# Fitting a helical minibinder to a FeoA domain protein

How do you grip a surface where greasy side chains, exposed loop backbone and charged groups lie side by side? Covering nonpolar atoms is generally favorable, but a polar group stripped of water needs a new partner. This site on a FeoA domain protein from Peptoniphilus poses that problem to a 93-residue minibinder.

Target sequence: MIIDRRNIMLSLLMAPIDKELKILKVKSNKLPTDSQAKHLNNLGFIEGSTLRVVSENNGNLIVNIKGARVAIGKDIASAFMVGELQ

Starting binder: MSEEAKAFVQFLIGRLKEDFKDSYPDLDEEEIEKKVEIVKKKLNKYAAKEIEEFEKEAGGKDKKKDKDKVLEKFKNRLRKKLWDLFTSVAEKQ

This is the structural model for those sequences.
Amino acid sequence: MIIDRRNIMLSLLMAPIDKELKILKVKSNKLPTDSQAKHLNNLGFIEGSTLRVVSENNGNLIVNIKGARVAIGKDIASAFMVGELQ
Amino acid sequence: MSEEAKAFVQFLIGRLKEDFKDSYPDLDEEEIEKKVEIVKKKLNKYAAKEIEEFEKEAGGKDKKKDKDKVLEKFKNRLRKKLWDLFTSVAEKQ
Repeated sequence: MIIDRRNIMLSLLMAPIDKELKILKVKSNKLPTDSQAKHLNNLGFIEGSTLRVVSENNGNLIVNIKGARVAIGKDIASAFMVGELQ
Repeated sequence: MSEEAKAFVQFLIGRLKEDFKDSYPDLDEEEIEKKVEIVKKKLNKYAAKEIEEFEKEAGGKDKKKDKDKVLEKFKNRLRKKLWDLFTSVAEKQ
């Protein structure tokens, strides 16, 4: 069986620091409100965007995305599945 | 400090099943559990060695800030190992 590596994804919570990654799937049911979901979307947290985790503390992440550093909590981070570029 | 390191290992292990299901939604439960167990065993083995090194390095530090930096490095080594193990096991389908 041929495995397409582009389908391999892990939770953003599991991502190594400073690894360039791509958002492959957004679990919208894990986002707390439509307003917060729209805000995250505007910051670039959408399928296809690239990001990098800058730091982590107890599941709270600082993420570099679209040229900005954005702080997100554990529950929000768990909504984003990430994988290798290309 | 050692408890935090061990807790982080369990945190990573606890996410494996959901992540494998997301990557391979068509695999049945038995296949998912086989993959989870393989990664779990390998990560635990790696982590046991890394915890020994973490305890030596953190034990040599007086300041909490320096101990926290040792813990951050340990956590990231575990994340990198997990990423490699997960992708390796996923590819062997």

Every structure and effect on binding here is a computed prediction, and none has been measured.

The binder initially meets the target with helices 1 and 3. Its L12 and L82 lie against target M14, while its W83 rests among target residues including L10, P16, L21 and V82. Each variant applies one or more swaps to the running best. Residues belong to the binder unless marked as the target's.

## E91A

Is binding impaired by E91A? No, it is predicted to be preserved. The glutamate, late in helix 3, forms a salt bridge with target R5, whereas alanine only grazes target I3 and I8. The bridge seems dispensable, perhaps because water competes for both charges. The starting design remains the running best.

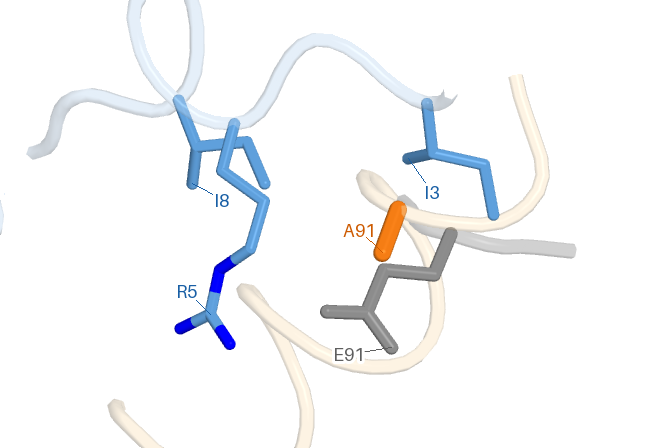
E91A, with the old side chain in gray, the new one in orange and target I3, R5 and I8 in blue. Dashes in these pictures mark polar contacts in a single prediction; the discussion ignores those that don't recur across predictions.

## F86A

Does F86A cost us anything in binding? No, it gains predicted binding. On helix 3, phenylalanine presses against target I8 and L10, which alanine hardly reaches, but binder F20 now meets target L10. Removing the ring may let its neighbors settle more comfortably. F86A is carried forward.

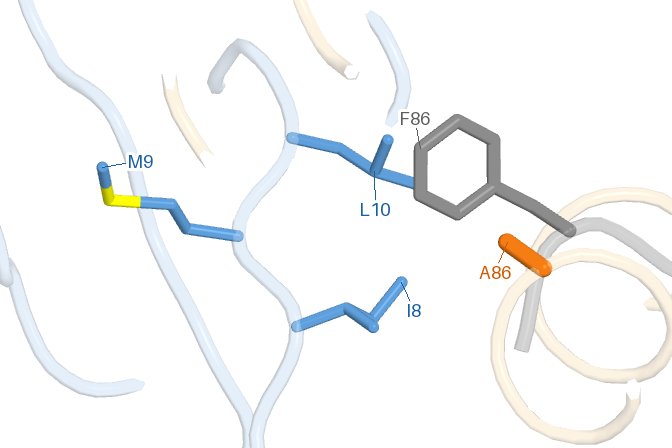
F86A beside target I8, M9 and L10.

## S23N and N76A

Would you expect S23N with N76A to destabilise the complex? No, its modelled stability stays about the same. N23, on helix 1, keeps serine's hydrogen bond to the backbone of target M9 and adds packing against target I8 and M9. A76, on helix 3, gives up a hydrogen bond to the backbone of target I17. Gain and loss may cancel, or both may be small. Neither swap is kept.

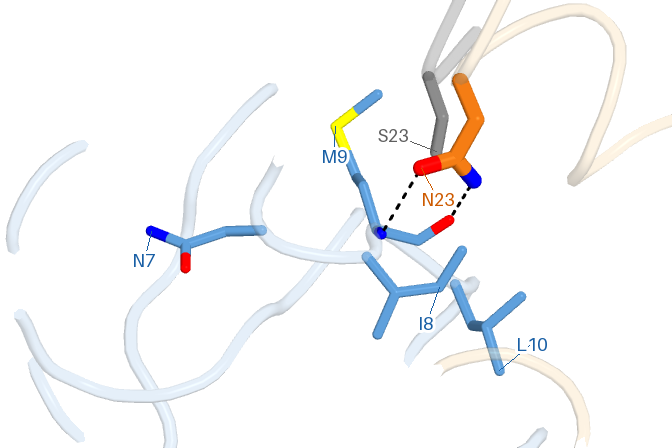
S23N beside target N7, I8, M9 and L10.

## E18M, R79Y and A90S

Is binding impaired by E18M, R79Y and A90S? Yes, it is predicted to suffer. M18, on helix 1, loses glutamate's salt bridges to target K27 and K30. On helix 3, Y79 still covers target M14, A15 and P16 and bonds to the backbone of target L13, but lacks arginine's bridge to target E56. Position 90 stays peripheral. Lost charge pairing is a plausible cause, though no swap is isolated, and all are dropped.

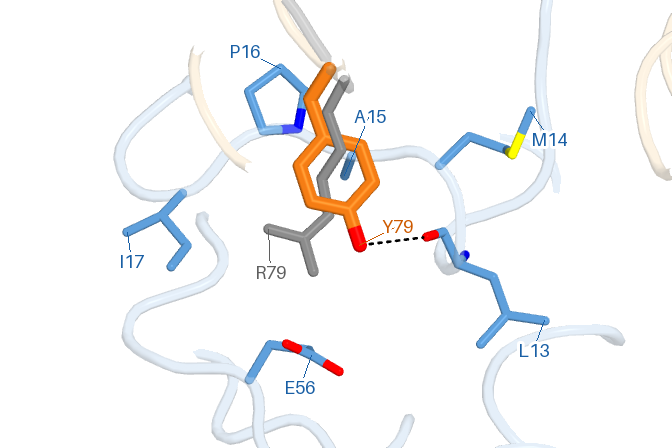
R79Y beside target L13 through I17 and E56.

## L82I

Does L82I cost us any binding? No cost is predicted. Either isomer reaches target M14 from helix 3, so the branching seems to matter little. The salt bridges of E18 also vanish here without evident penalty. The running best keeps leucine.

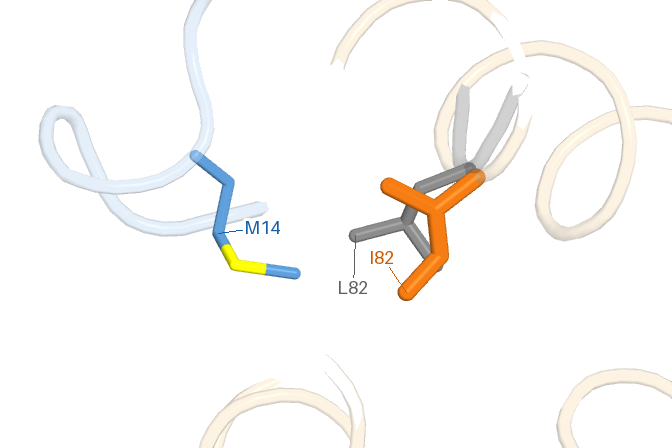
L82I beside target M14.

## R79V

Would you expect R79V to destabilise the complex? Yes, the modelled complex is less stable. Valine still meets target A15 and P16 but loses target M14 and the salt bridge to target E56. Binder W83 also slips away from target K19 and L21. Arginine probably offers both reach and charge, a combination that neither valine nor tyrosine supplies. R79 stays.

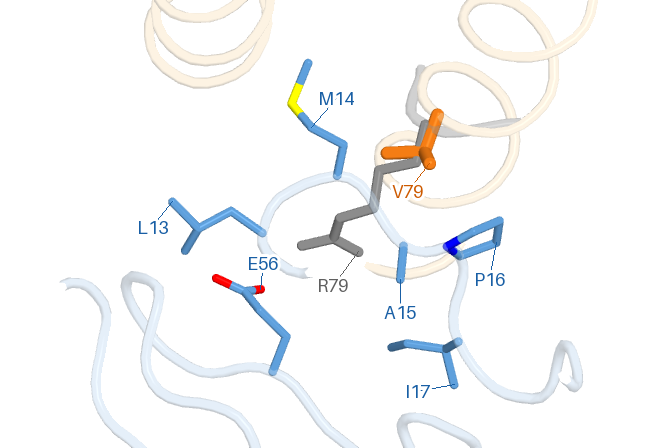
R79V beside target L13 through I17 and E56.

## E18Q

Is binding impaired by E18Q? No, computed binding is preserved. Neutral glutamine gives up the bridges to target K27 and K30 and merely brushes the former. Those pairs appear to add little, which makes R79Y the likelier culprit in the earlier triple swap. The running best is unchanged.

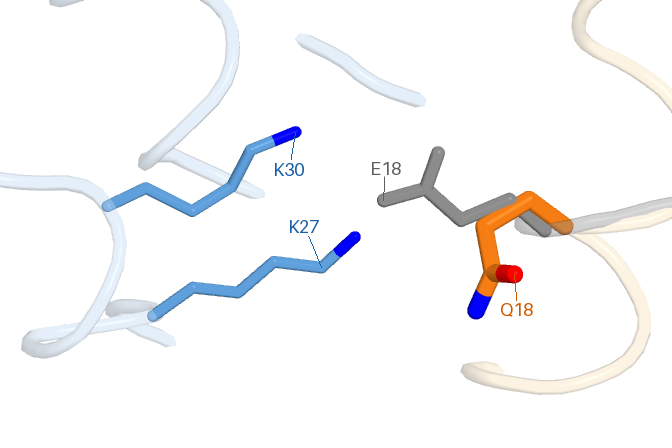
E18Q beside target K27 and K30.

## L16H, E18D and N76M

Do L16H, E18D and N76M cost us anything? Yes, a great deal of predicted binding is lost. The shorter D18 no longer reaches the target's lysines, and M76 touches target I17 without bonding to its backbone. H16, on helix 1, makes only glancing contact, as leucine did.

Similar losses at 18 and 76 were tolerated before, so the contacts do not explain a drop this large. Polar histidine may disturb the binder's own packing, but it is not tested alone. The variant is set aside.

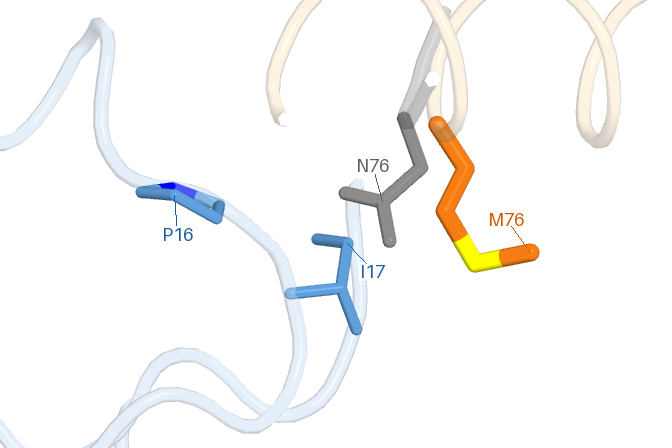
N76M beside target P16 and I17.

## S23T and R79V

Would you expect S23T with R79V to destabilise the complex? Yes, it is predicted to be destabilised. T23 retains the bond to target M9 and adds a backbone hydrogen bond to target R6. V79 again forfeits target E56 and M14. Since R79V is harmful alone, it probably accounts for the decline, which threonine does not offset. Both swaps are dropped.

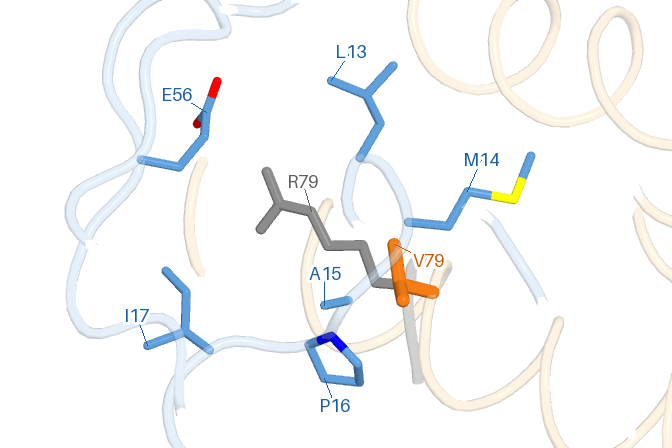
R79V in this variant, beside target L13 through I17 and E56.

## L12I

Is binding impaired by L12I? No, it is expected to hold. Isoleucine leans on target M14 from helix 1 as leucine does, offering similar size and chemistry. New contacts elsewhere, including binder F11 against target M14, bring no clear benefit, and the swap is not kept.

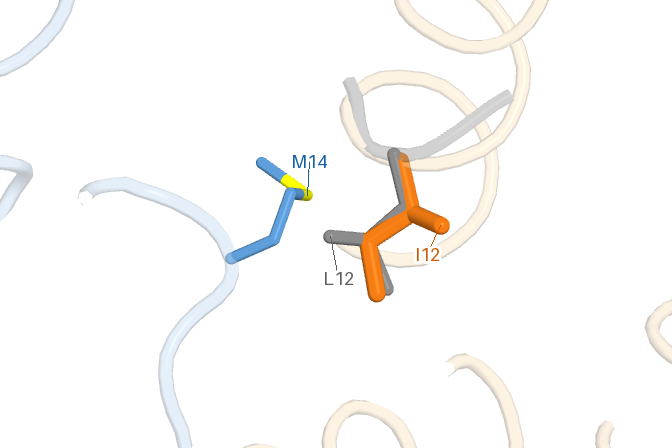
L12I beside target M14.

## L12K, Y24F and T87V

Do L12K, Y24F and T87V cost us any binding? No, modelled binding improves. K12 preserves the contact with target M14 while adding a hydrogen bond to the backbone of target L13 and a salt bridge to target E56, which binder K75 relinquishes. Lysine's greasy stem and charged tip seem suited to this mixed patch.

In the loop, F24 sits more firmly on target I8 than tyrosine did, while position 87 on helix 3 still only skims the target. No single swap can claim the gain, and all three join the running best.

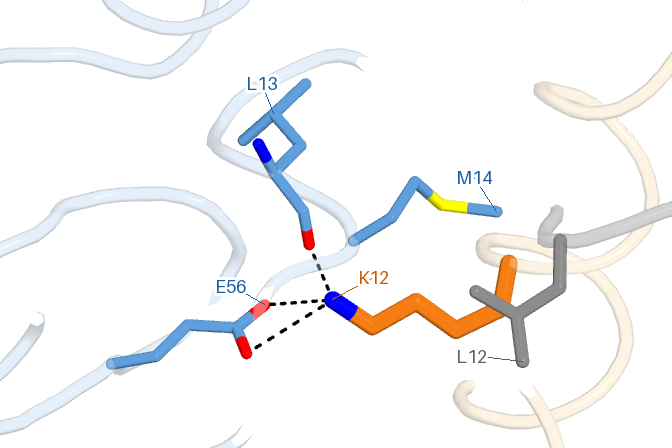
L12K beside target L13, M14 and E56.

## S23N

Would you expect S23N alone to destabilise the complex? No, predicted stability is about level. Like serine, asparagine touches target M9 and hydrogen-bonds to its backbone, so either small polar residue appears to serve. Serine stays.

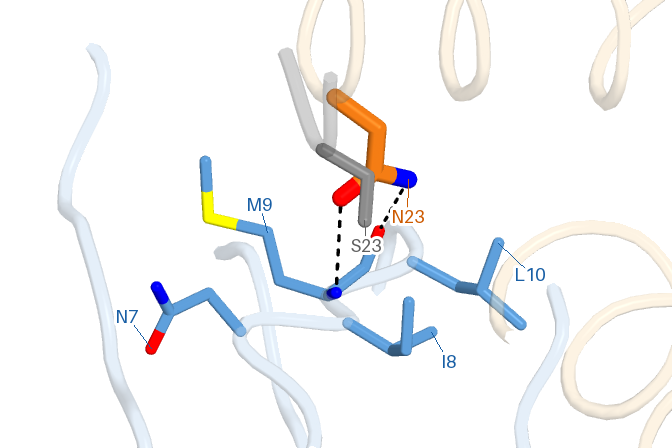
S23N as a single swap, beside target N7 through L10.

## D19I, N76I and A90K

Is binding impaired by D19I, N76I and A90K? Yes, severely, according to the prediction. D19, on helix 1, hydrogen-bonds to both the backbone and side chain of target S11. Isoleucine cannot, and lies against target L13 and M14 in a shifted pose. I76 gains contact with target I17, and K90 meets target I8 as alanine did. Losing the polar anchor is a reasonable suspect, though unproven. None of these swaps is kept.

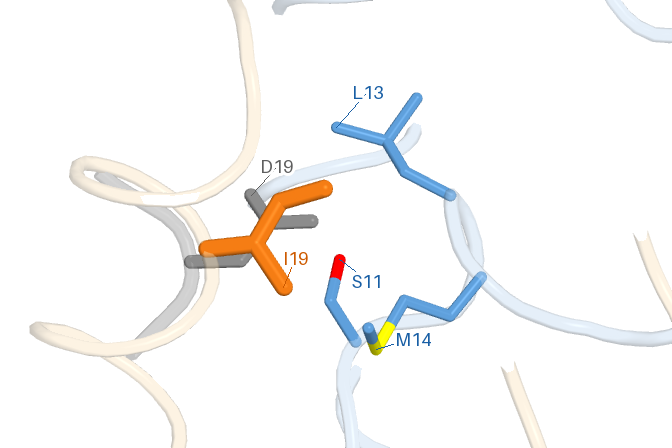
D19I beside target S11, L13 and M14, with the old binder overlaid on the new pose.

## S23L, A86W and V87N

Do S23L, A86W and V87N cost us anything? Yes, computed binding falls sharply. L23 touches target M9 but loses the hydrogen bond to its backbone. W86 now makes such a bond and stays against target L10, while N87 meets target I8. Binder F20 loses the contact with target L10 that it gained through F86A. Renewed crowding at 86 would fit that earlier result, but the other swaps may contribute. The running best stands.

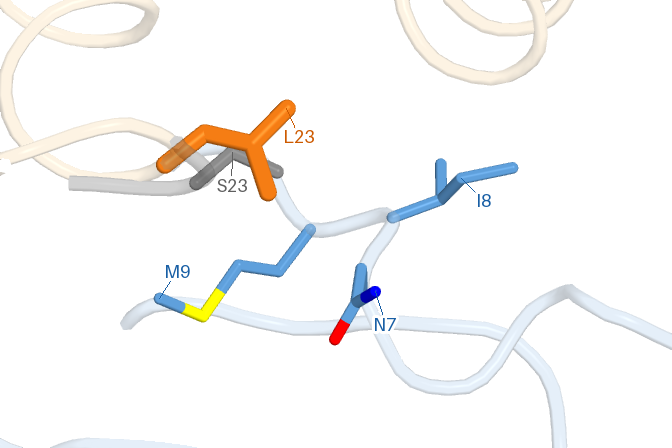
S23L beside target N7, I8 and M9.

## D84E and E91A

Would you expect D84E with E91A to destabilise the complex? No, it is predicted to be stabilised. Neither original residue holds a steady target contact in the running best. The longer binder E84 reaches from helix 3 to pair with target R5, despite approaching the like charge of the target's own E84. A91 lightly brushes target I3 and I8.

The pose also shifts, bringing binder D19 and F20 onto target M14 as binder K12 leaves it. The new bridge may drive the gain, since E91A alone was neutral, but that was in a different background. Both swaps are carried forward.

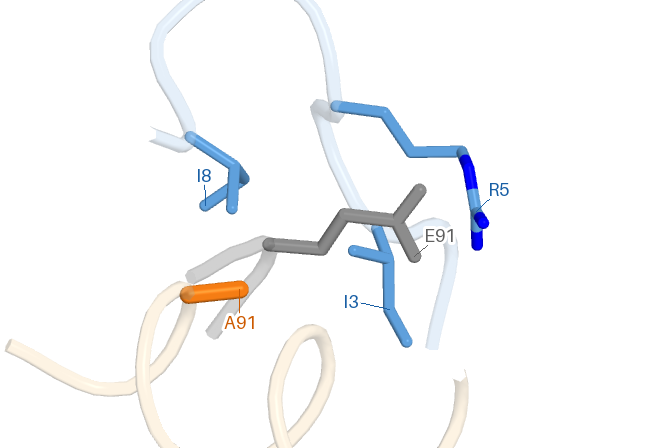
E91A beside target I3, R5 and I8.

## R15Q, S23N and D68E

Is binding impaired by R15Q, S23N and D68E? Yes, modelled binding weakens. On helix 1, R15 only skims target L13 and K74, whereas glutamine lies against target S11, L13 and M14. Position 23 moves its hydrogen bond from the backbone of target S11 to that of target M9. Position 68, on helix 3, stays out of contact. The pose shifts again, taking D19 and F20 off target M14, which may outweigh the new contacts. The variant is dropped.

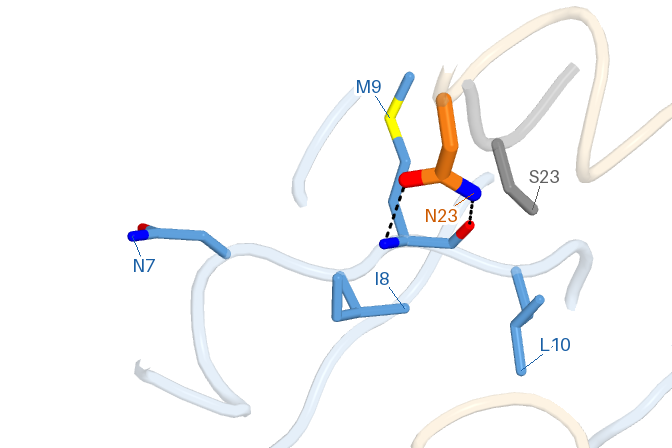
S23N beside target N7 through L10, with the old binder overlaid on the new pose.

## R15Q and L82I

Does R15Q with L82I cost us any binding? Yes, predicted binding is lost. Q15 gains contact with target M14 and I82 preserves it, but D19 and F20 again lose theirs. L82I was tolerated earlier and R15Q recurs in two weaker variants, so suspicion falls on glutamine, although it is never tested alone. Neither swap is kept.

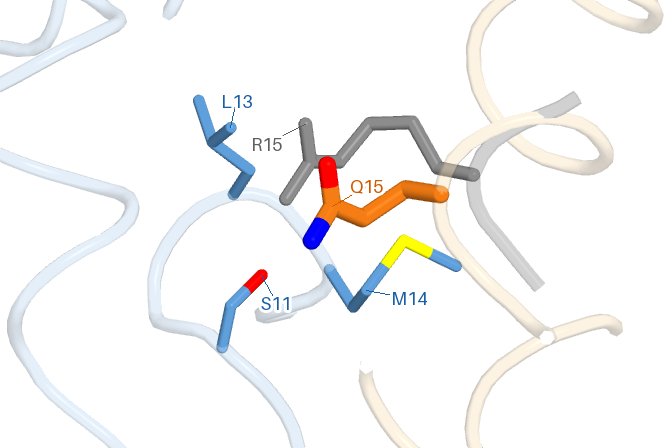
R15Q beside target S11, L13 and M14, with the old binder overlaid on the new pose.

## R77P and S88G

Would you expect R77P with S88G to destabilise the complex? Yes, the modelled complex is far less stable. Position 77 has no lasting target contact either way, and glycine loses only serine's faint touch on target I3. Direct contacts therefore explain little. Both positions lie in helix 3, where proline would break backbone hydrogen bonding and glycine would add flexibility, so a weakened helix is the likely cause. Both swaps are discarded.

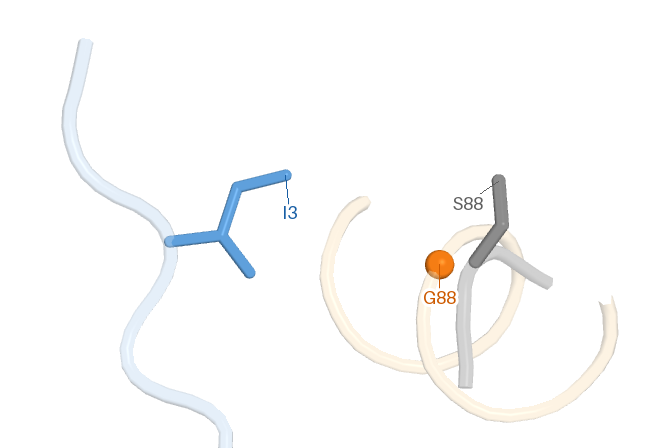
S88G beside target I3.

## The resulting design

The overall best carries L12K, Y24F, D84E, F86A, T87V and E91A. It is predicted to bind far better than the starting design, and its interface is modelled with confidence.

Final binder: MSEEAKAFVQFKIGRLKEDFKDSFPDLDEEEIEKKVEIVKKKLNKYAAKEIEEFEKEAGGKDKKKDKDKVLEKFKNRLRKKLWELAVSVAAKQ

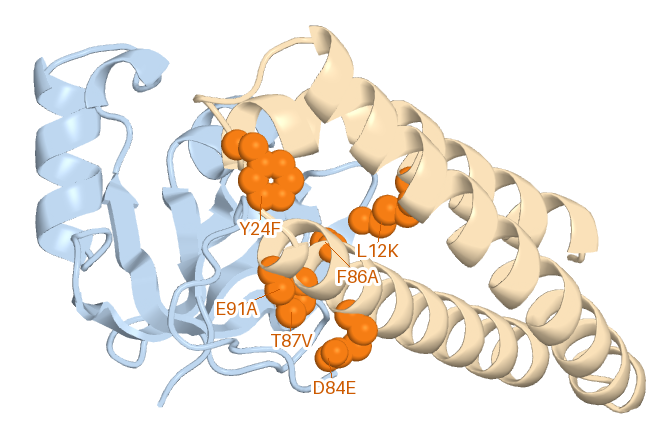
The whole final complex, with the target in pale blue, the binder in pale orange and side chains that differ from the start as orange spheres.

## What this target wants from a binder

The predictions favor a nonpolar center over target L10 and M14, supplied by binder F20, F24, L82, W83 and a small A86. W83 reaches especially widely, though no variant tests it. V87 and A90 extend the cover to target I8.

Around that center, they favor long charged side chains: R79 and K12 toward target E56, and binder E84 toward target R5. Only R79 is backed by a single swap. Position 23 appears to suit a small polar residue that bonds to the target's loop backbone, and aspartate seems worth keeping at 19. The salt bridges from positions 18 and 91 look optional.

The predictions argue against replacing R79 or putting a large ring at 86. More tentatively, since these swaps came in groups, they disfavor glutamine at 15, histidine at 16, purely greasy residues at 19 and 23, and proline or glycine within helix 3, even where it does not touch the target.